# Substitutions in a minibinder against an LprI-like protein

The target was a lysozyme inhibitor LprI-like N-terminal domain-containing protein from Burkholderiales, possibly a single domain of it. The starting design was a 69-residue minibinder.

Target sequence: MSGFYRAAAMIAACVLGVSNALAQTPAASGATVPVCDHTCLHALNQQMSQLYRAELARTQGTIGERRLIHAQNLWRRYTNADCMFRLGPQRTGGPDWVTQEDSCLAAHVQRRITALQGFDDCRRHGDCPAIGPVWGGGAP

Starting binder: MPRRYYSRFFRENYDELRRYFPGARDPDDLLARAARAYDRGEFPLPDETDDPDDYNELMRALYEYLDDR

In silico complex, binder last:
Amino acid sequence: MSGFYRAAAMIAACVLGVSNALAQTPAASGATVPVCDHTCLHALNQQMSQLYRAELARTQGTIGERRLIHAQNLWRRYTNADCMFRLGPQRTGGPDWVTQEDSCLAAHVQRRITALQGFDDCRRHGDCPAIGPVWGGGAP
Amino acid sequence: MPRRYYSRFFRENYDELRRYFPGARDPDDLLARAARAYDRGEFPLPDETDDPDDYNELMRALYEYLDDR
Repeated sequence: MSGFYRAAAMIAACVLGVSNALAQTPAASGATVPVCDHTCLHALNQQMSQLYRAELARTQGTIGERRLIHAQNLWRRYTNADCMFRLGPQRTGGPDWVTQEDSCLAAHVQRRITALQGFDDCRRHGDCPAIGPVWGGGAP
Repeated sequence: MPRRYYSRFFRENYDELRRYFPGARDPDDLLARAARAYDRGEFPLPDETDDPDDYNELMRALYEYLDDR
């Protein structure tokens, strides 16, 4: 319940206060990675889910479909375990622990988005690598 | 003692989560079964069509429980 509409509200508020929000610009240019809270992570998850479901549809009924499902499930488990290792126990963390977890997960999701986009790109251009031209095709 | 997030999470989401452990009789039993399955590497994953945010919340709750044991 608590995530979707805040992103839209932030966009509208940013339009009204853009000049006073210059921290967006200097922080982005000088900082390494912006904090990604729950709303930010949710948006990345939606993008990843759209790309993943598109690839599932393209591989439907082939061995590639099942292999992609398995790979995505393992990636999700790895991602959560990696972040828990990096952050340590929540009970010993500070008030920022939840946001730090969201940011750690978001970094993983961004990399997964890039990987999933690669499948779509090579098909769109007709230049999928010969090494794995059929991971979604199921032939022979 | 303050109520832990995992106890509240598993109670509030019991009907949805019991699909993965249909033998569970109550939320505390479900949580114990989930933790044992996780320890063995047999923890069922949500359907790939489920919202990834739901998976992350489930794992946050489960890890809180595992840290408390």

The binder laid its third helix across a mostly helical target surface. Pro52 and Asp53 sat near the target's Asn45, the middle of the helix crossed its Asn80, and the far end reached its Pro89 and Arg91. All structures and outcomes here were computed, and none was confirmed by experiment.

Each variant was built on and compared with the baseline, the best design up to that point. Residues belong to the binder unless marked as the target's.

## p.Tyr63Ala/p.Asp67Leu/p.Asp68Glu

Tyr63 rested on target Met84, Asp67 touched target Pro89, and Asp68 formed a salt bridge with target Arg91. With these substitutions, the predicted complex weakened sharply and could not be placed reliably. Losing the aromatic ring may have uncovered the methionine, though the aspartates could have mattered too.

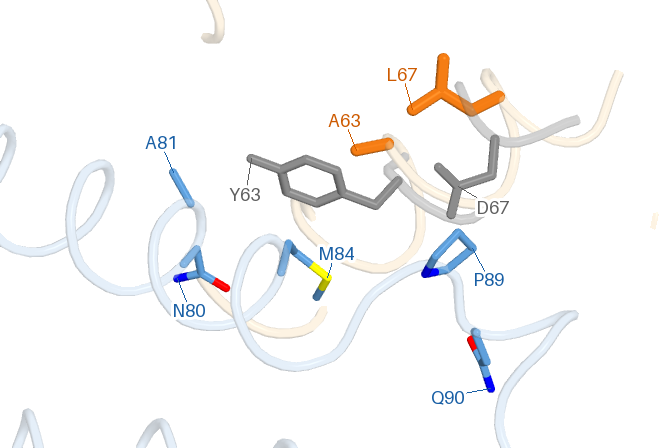
p.Tyr63Ala and p.Asp67Leu overlaid on the baseline pose near target Met84 and Pro89, with old side chains gray, new ones orange and target residues blue. Only one of the repeated predictions is pictured each time, with dashes for its possible hydrogen bonds; the text follows the consensus of the predictions, so the two can differ.

## p.Phe43Thr/p.Pro52Ala

Phe43, in a loop, grazed target Arg77, while Pro52 lay against target Asn45 and Met48. The prediction was a regression from the baseline. Thr43 hydrogen-bonded to the arginine, but Ala52 kept only the asparagine, and Arg60 left target Val98. The new bond apparently could not offset the lost packing.

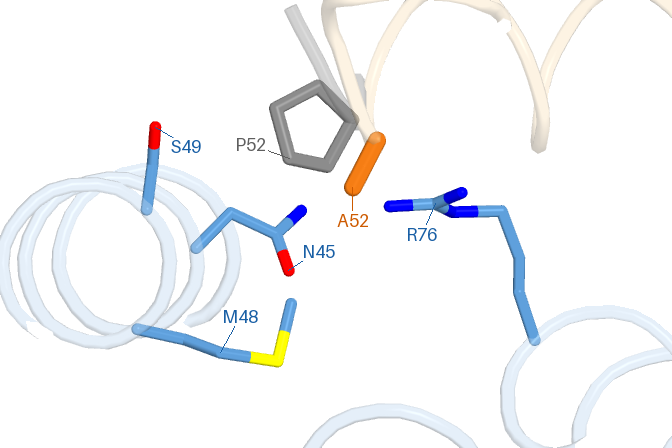
p.Pro52Ala beside target Asn45 and Met48.

## p.Gly41Asp/p.Tyr55Glu

Gly41 brushed target Arg77, and Tyr55 packed against target Arg76 and Asn80. Predicted binding worsened greatly, leaving the pose uncertain. Acids might seem natural partners for arginines, but glutamate lacks the broad face that tyrosine offered, and replacing glycine may have strained the loop.

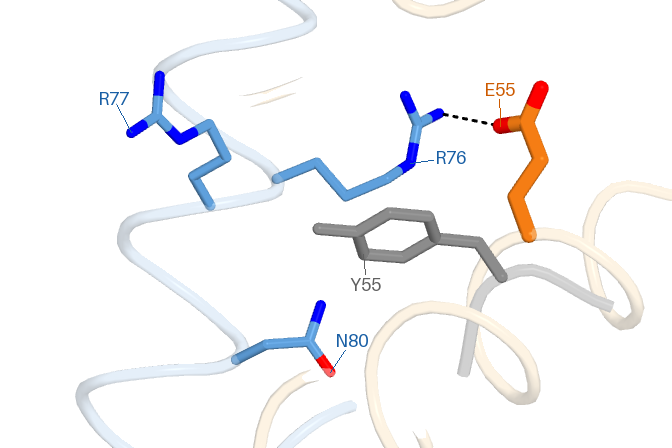
p.Tyr55Glu near target Arg76, Arg77 and Asn80.

## p.Pro52Leu/p.Asp67Val

Pro52 met target Asn45 and Met48 at one end of the helix, and Asp67 met target Pro89 at the other. This variant was predicted to bind far worse, with no dependable pose. Proline suits a helix's first turn and valine is a poor helix former, so either end may have suffered.

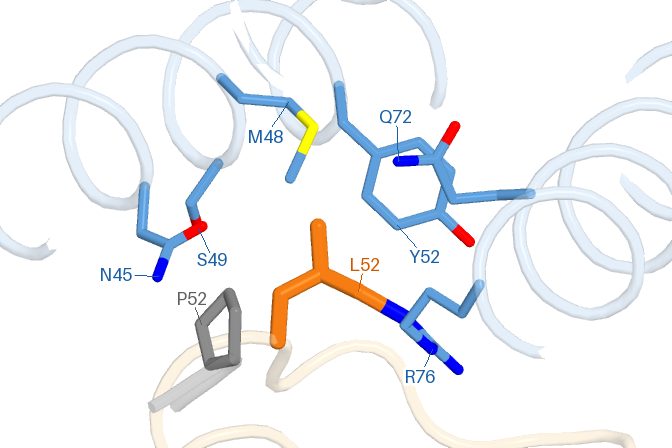
p.Pro52Leu among target Asn45, Met48, Ser49 and Tyr52.

## p.Asn56Ser/p.Glu57Ala

Asn56 hydrogen-bonded to target Asn80 and packed against target Leu105, while Glu57 only skimmed target His38. Owing to the pair, the modelled complex became much weaker and its arrangement unclear. Serine may have been too short to fill the asparagine's place.

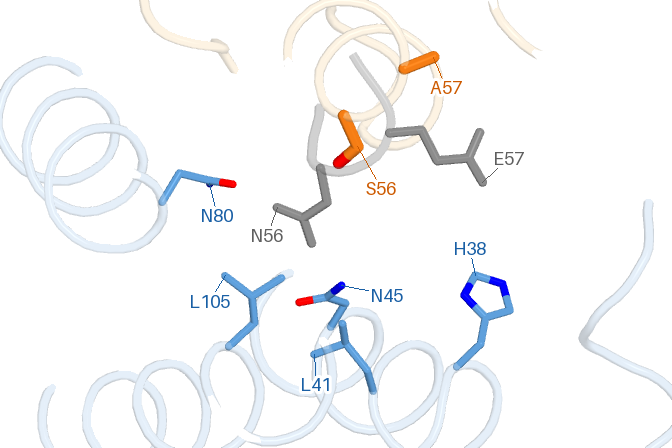
p.Asn56Ser and p.Glu57Ala superimposed on the baseline pose, with target His38, Asn80 and Leu105.

## p.Asp53Glu/p.Glu57Ile

Asp53 hydrogen-bonded to target His42 and Asn45, and Glu57 sat at the fringe of target His38. Against the baseline, the computed result was a step back, without a trustworthy pose. Glutamate kept the charge at position 53, but its extra length may have spoiled the bonding geometry.

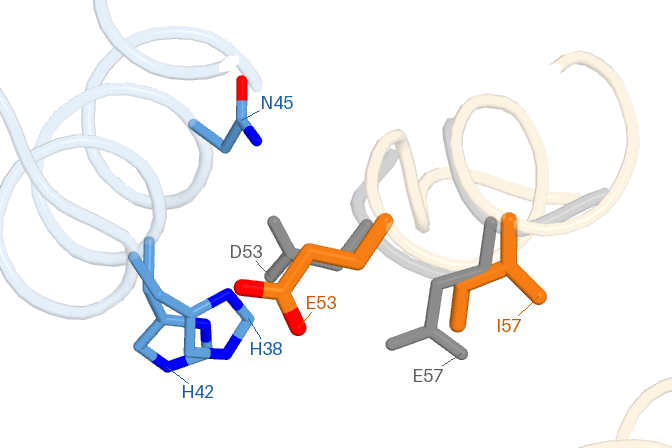
p.Asp53Glu and p.Glu57Ile facing target His38, His42 and Asn45.

## p.Asp67Ser/p.Asp68Asn

Asp67 leaned on target Pro89, and Asp68 paired with target Arg91. Binding was predicted to worsen substantially, and the placement was unresolved. Both replacements were neutral, which suggests that negative charge near the arginine helped hold this end down.

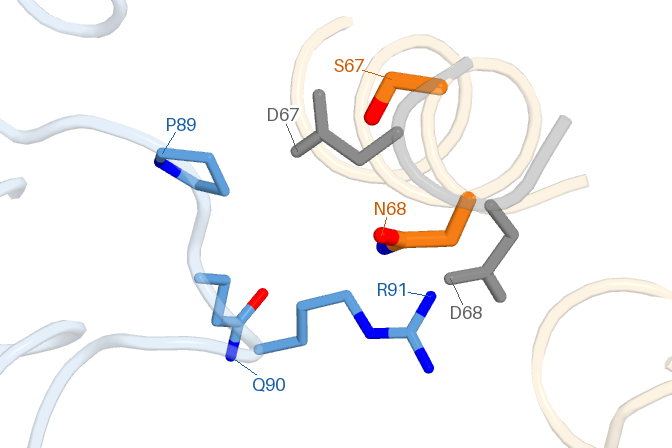
p.Asp67Ser and p.Asp68Asn set on the baseline pose by target Pro89, Gln90 and Arg91.

## p.Leu45Gln/p.Asp53Lys

Leu45 had no lasting contact, whereas Asp53 engaged target His42 and Asn45. The variant was expected to bind much more poorly and found no convincing position. Lysine, like glutamate before it, probably could not reproduce aspartate's short-range hydrogen bonds. Losing the leucine may also have disturbed the binder's fold.

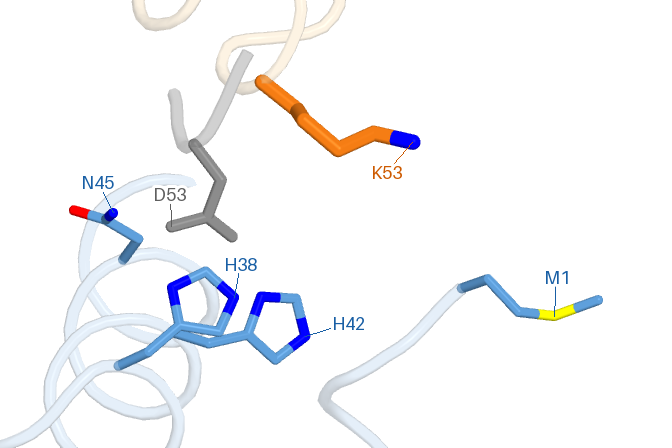
p.Asp53Lys overlaid on the baseline pose near target His42 and Asn45.

## p.Gly41Ala/p.Asp67Leu

Gly41 lay just within reach of target Arg77, and Asp67 contacted target Pro89. These substitutions weakened the predicted complex severely and left its geometry in doubt. Both positions had featured in earlier losses, but never alone, so neither could be singled out.

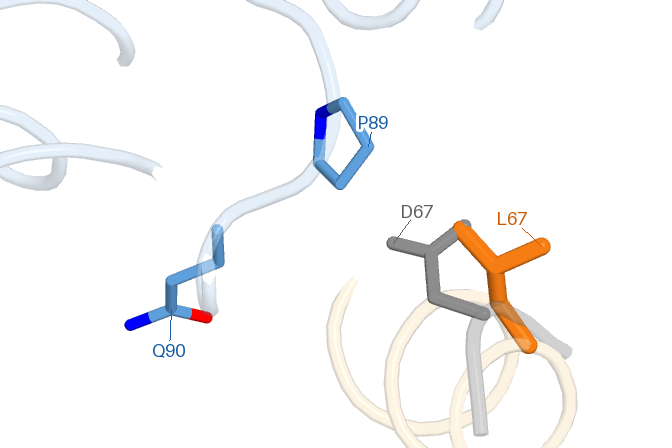
p.Asp67Leu placed on the baseline pose beside target Pro89 and Gln90.

## p.Arg18Gln/p.Thr49Ile

Neither Arg18, in the first helix, nor Thr49, in the loop before the third, touched the target consistently. The prediction was an improvement, and the variant became the baseline.

The pose shifted. Backbone hydrogen bonds now joined Ile49 to target Arg76 and Phe43 to target Arg77, while Tyr55 left target Asn80. Gln18 stayed out of contact. Isoleucine may have helped shape the loop, and removing an arginine may have eased the approach to a positively charged surface.

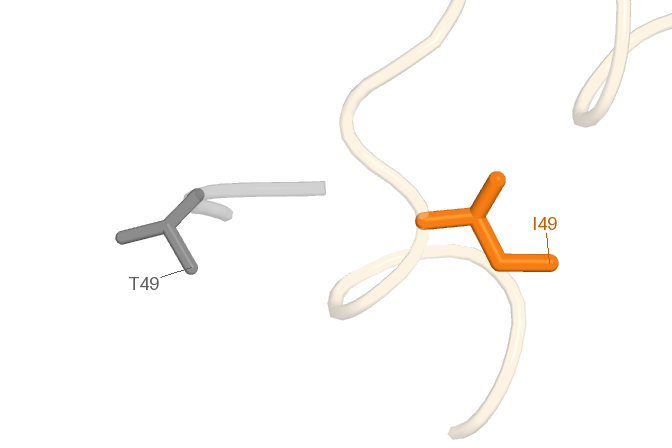
p.Thr49Ile with the old binder laid onto the new pose and no target residue close enough to draw.

## p.Asp50Ser/p.Tyr55Glu

Asp50 lightly touched target Arg53 and Arg76, and Tyr55 lay against the latter. Modelled binding fell steeply, with no credible pose. This repeated the loss seen with Glu55 alongside a different substitution, strengthening the inference that charge could not replace the ring.

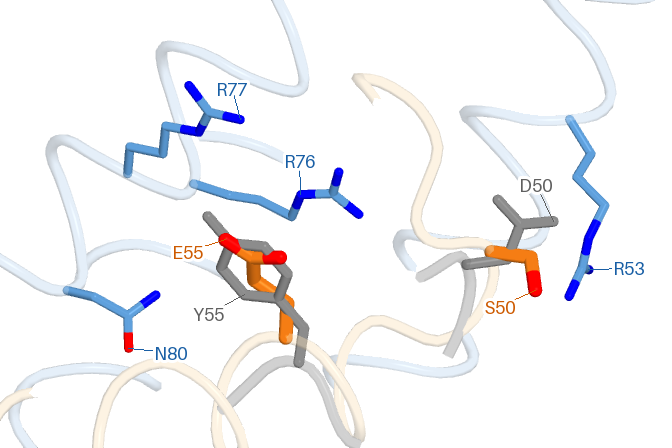
p.Asp50Ser and p.Tyr55Glu around target Arg53, Arg76 and Asn80.

## p.Arg4Tyr/p.Phe43Val/p.Asp67Glu

Arg4 now had no stable partner, Phe43 bonded through its backbone to target Arg77, and Asp67 rested on target Pro89. This variant was predicted to bind far worse, and its position was indeterminate. Valine may have unsettled the loop, but the contacts offered no explanation.

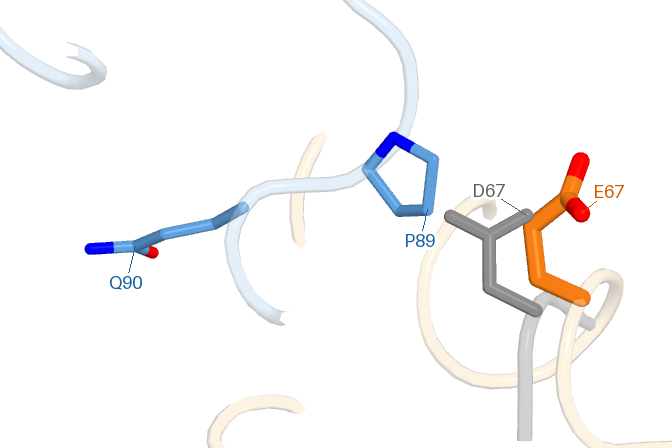
p.Asp67Glu next to target Pro89 and Gln90.

## p.Gly23Glu/p.Pro46Val

Gly23 made no regular contact, and Pro46 formed a backbone hydrogen bond with target Arg76. With this pair, the computed complex strengthened, and both substitutions were carried forward.

Val46 retained that bond and added packing against target Arg77, while Phe43 traded its hydrogen bond to that same arginine for packing. Arginine's hydrocarbon stem and flat tip can both accept nonpolar neighbors, which may explain the gain. Glu23 had no steady partner, though its charge could have contributed.

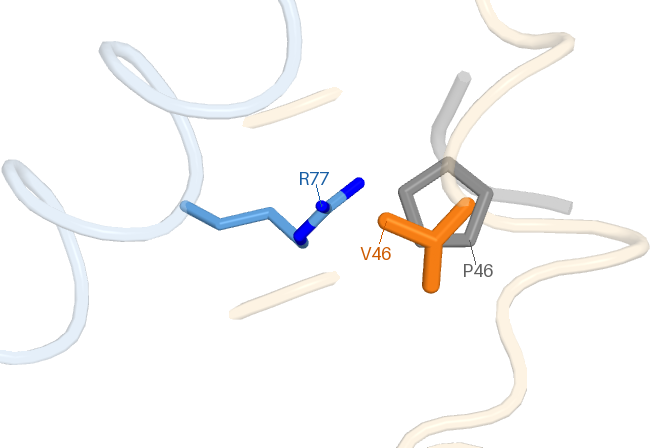
p.Pro46Val beside target Arg77.

## p.Phe43Arg/p.Pro52Gly

Phe43 covered target Arg77, and Pro52 sat on target Asn45 and Met48. The model indicated a large regression. Arg43 still packed there but brought like charges together, and Gly52 scarcely reached the asparagine. Ile49 and Asn56 lost their hydrogen bonds to target Arg76 and Asn80, respectively, although Asp50 and Tyr55 picked up contacts there. Repulsion and a looser helix start were both plausible causes.

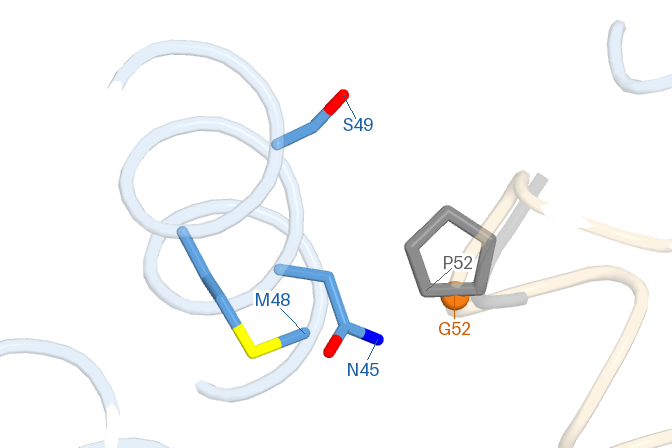
p.Pro52Gly opposite target Asn45, Met48 and Ser49.

## p.Asp47Gln/p.Tyr55Lys/p.Asn56Gly

Asp47 touched target Asn73, bonded through its backbone to target Arg76 and formed a salt bridge with target Arg77. Tyr55 packed on target Arg76, and Asn56 met target Asn80 and Leu105. Predicted binding worsened drastically, and no reliable pose emerged. Removing an acid, putting lysine beside arginines and introducing glycine into the helix could each have hurt.

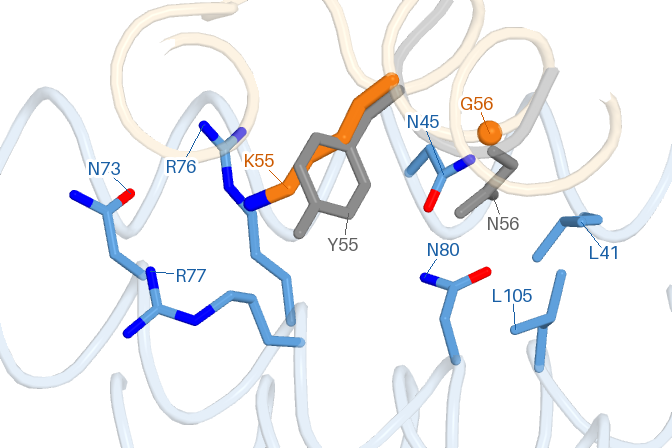
p.Tyr55Lys and p.Asn56Gly overlaid on the baseline pose near target Arg76, Asn80 and Leu105.

## p.Asp50Glu/p.Met59Val

Asp50 grazed target Arg76, and Met59 packed against target Asn80. The variant was predicted to bind about as well as the baseline and was not kept. Both new residues preserved those contacts. Tyr38 gained packing and a backbone hydrogen bond at target Arg77, apparently compensating as Phe43, Val46 and Asp47 lost their hold on it.

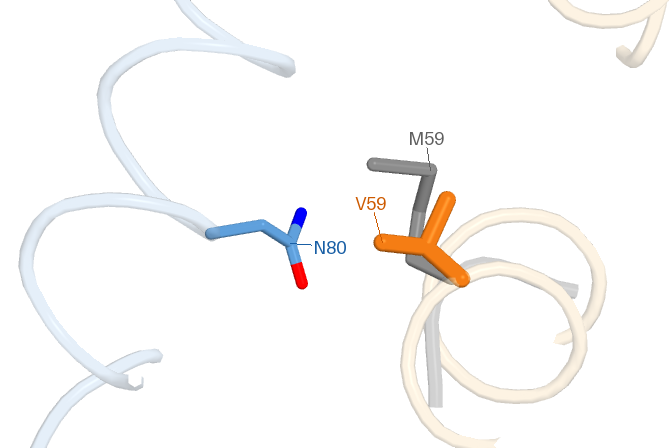
p.Met59Val beside target Asn80, with the old binder laid onto the new pose.

## p.Gln18His/p.Glu48Lys/p.Asp50Glu

Gln18 lay outside the interface, while Glu48 and Asp50 only brushed target Arg76. Together, the substitutions strengthened the predicted complex, giving a new baseline. His18 and Lys48 made no persistent contact, and Glu50 remained marginal, so the contacts did not account for the gain.

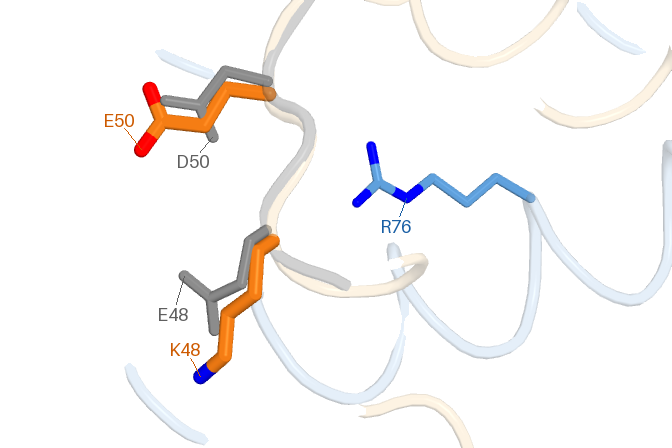
p.Glu48Lys and p.Asp50Glu near target Arg76.

## p.Phe43Thr/p.Glu50Asp/p.Pro52Ala

Phe43 lay on target Arg77, Glu50 skimmed target Arg76, and Pro52 now touched target Asn45 and Ser49. The computed result fell below the baseline. Thr43 still packed and Asp50 remained peripheral, but Ala52 again held only the asparagine, and Asp47 lost its salt bridge to target Arg77. As before, smaller side chains at positions 43 and 52 seemed to support the interface less well.

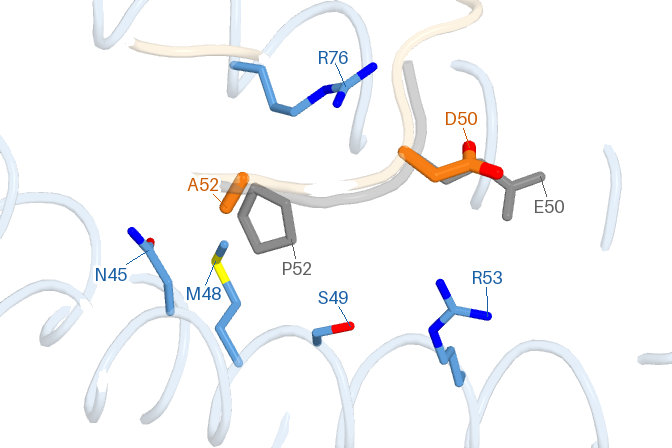
p.Glu50Asp and p.Pro52Ala near target Asn45, Ser49 and Arg76.

## p.Arg4Lys/p.Arg60His/p.Asp67Glu

Arg4 had no steady contact, and Asp67 touched target Pro89. Arg60 packed against target Trp97 and Val98 and formed salt bridges with target Glu101 and Asp102. Predicted binding worsened.

His60 still touched the tryptophan and hydrogen-bonded to the glutamate, but the salt bridges vanished, and Asn56 left target Leu105. Lys4 remained unengaged, while Glu67 kept its packing and added a backbone hydrogen bond to target Arg91. The likeliest cause was that histidine, shorter and mostly neutral, poorly matched the acidic patch.

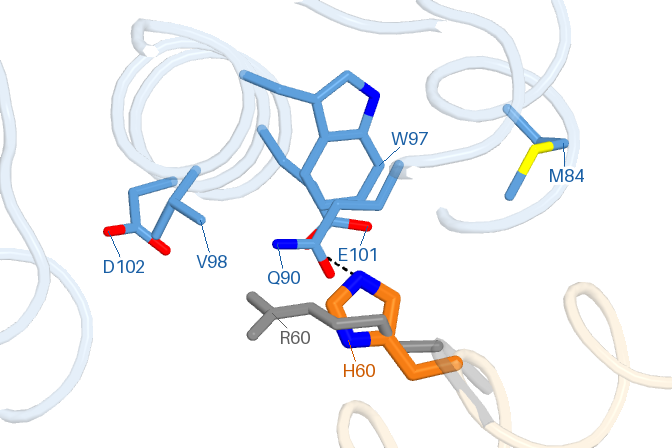
p.Arg60His among target Trp97, Val98, Glu101 and Asp102.

## The final design

The best design overall carried p.Arg18His/p.Gly23Glu/p.Pro46Val/p.Glu48Lys/p.Thr49Ile/p.Asp50Glu. It was predicted to bind far better than the start, with a confidently modelled interface.

Final binder: MPRRYYSRFFRENYDELHRYFPEARDPDDLLARAARAYDRGEFPLVDKIEDPDDYNELMRALYEYLDDR

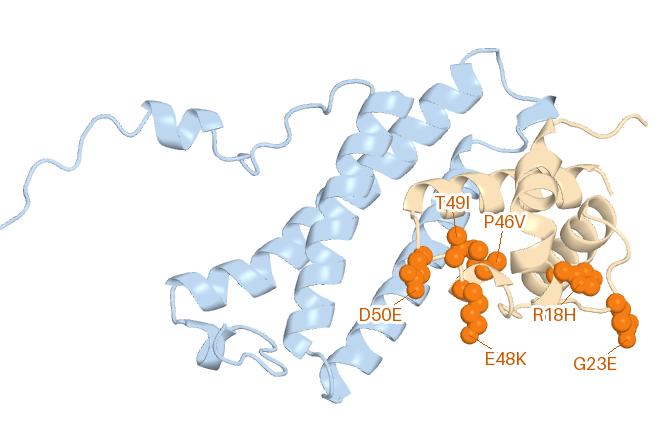
The final complex, with the target pale blue, the binder pale orange and side chains that differ from the start as orange spheres.

## What this target wants from a binder

The predictions favored keeping the third helix's binding face. At its start, that meant a compact, rigid Pro52 against target Asn45 and Ser49, and a short Asp53 bonding to target His42 and Asn45. In the middle, aromatic Tyr55 and Tyr63 covered target Arg76 and Met84, Asn56 met target Leu105, and a long, positive Arg60 reached target Glu101 and Asp102. At the end, acidic Asp67 and Asp68 lay by target Pro89 and Arg91. Position 59, over target Asn80, appeared to accept either methionine or valine.

Room for predicted improvement lay outside this helix, chiefly in the loop facing target Arg76 and Arg77. The favored arrangement combined nonpolar packing from Phe43 and Val46, backbone hydrogen bonds from Val46 and Ile49, and a salt bridge from Asp47.

The predictions disfavored shrinking the helix's main contact residues, replacing Pro52 or Asp67, and putting a charge at position 55 or a positive one at 43 or 53. Because substitutions always came in groups, each of these preferences remains an inference.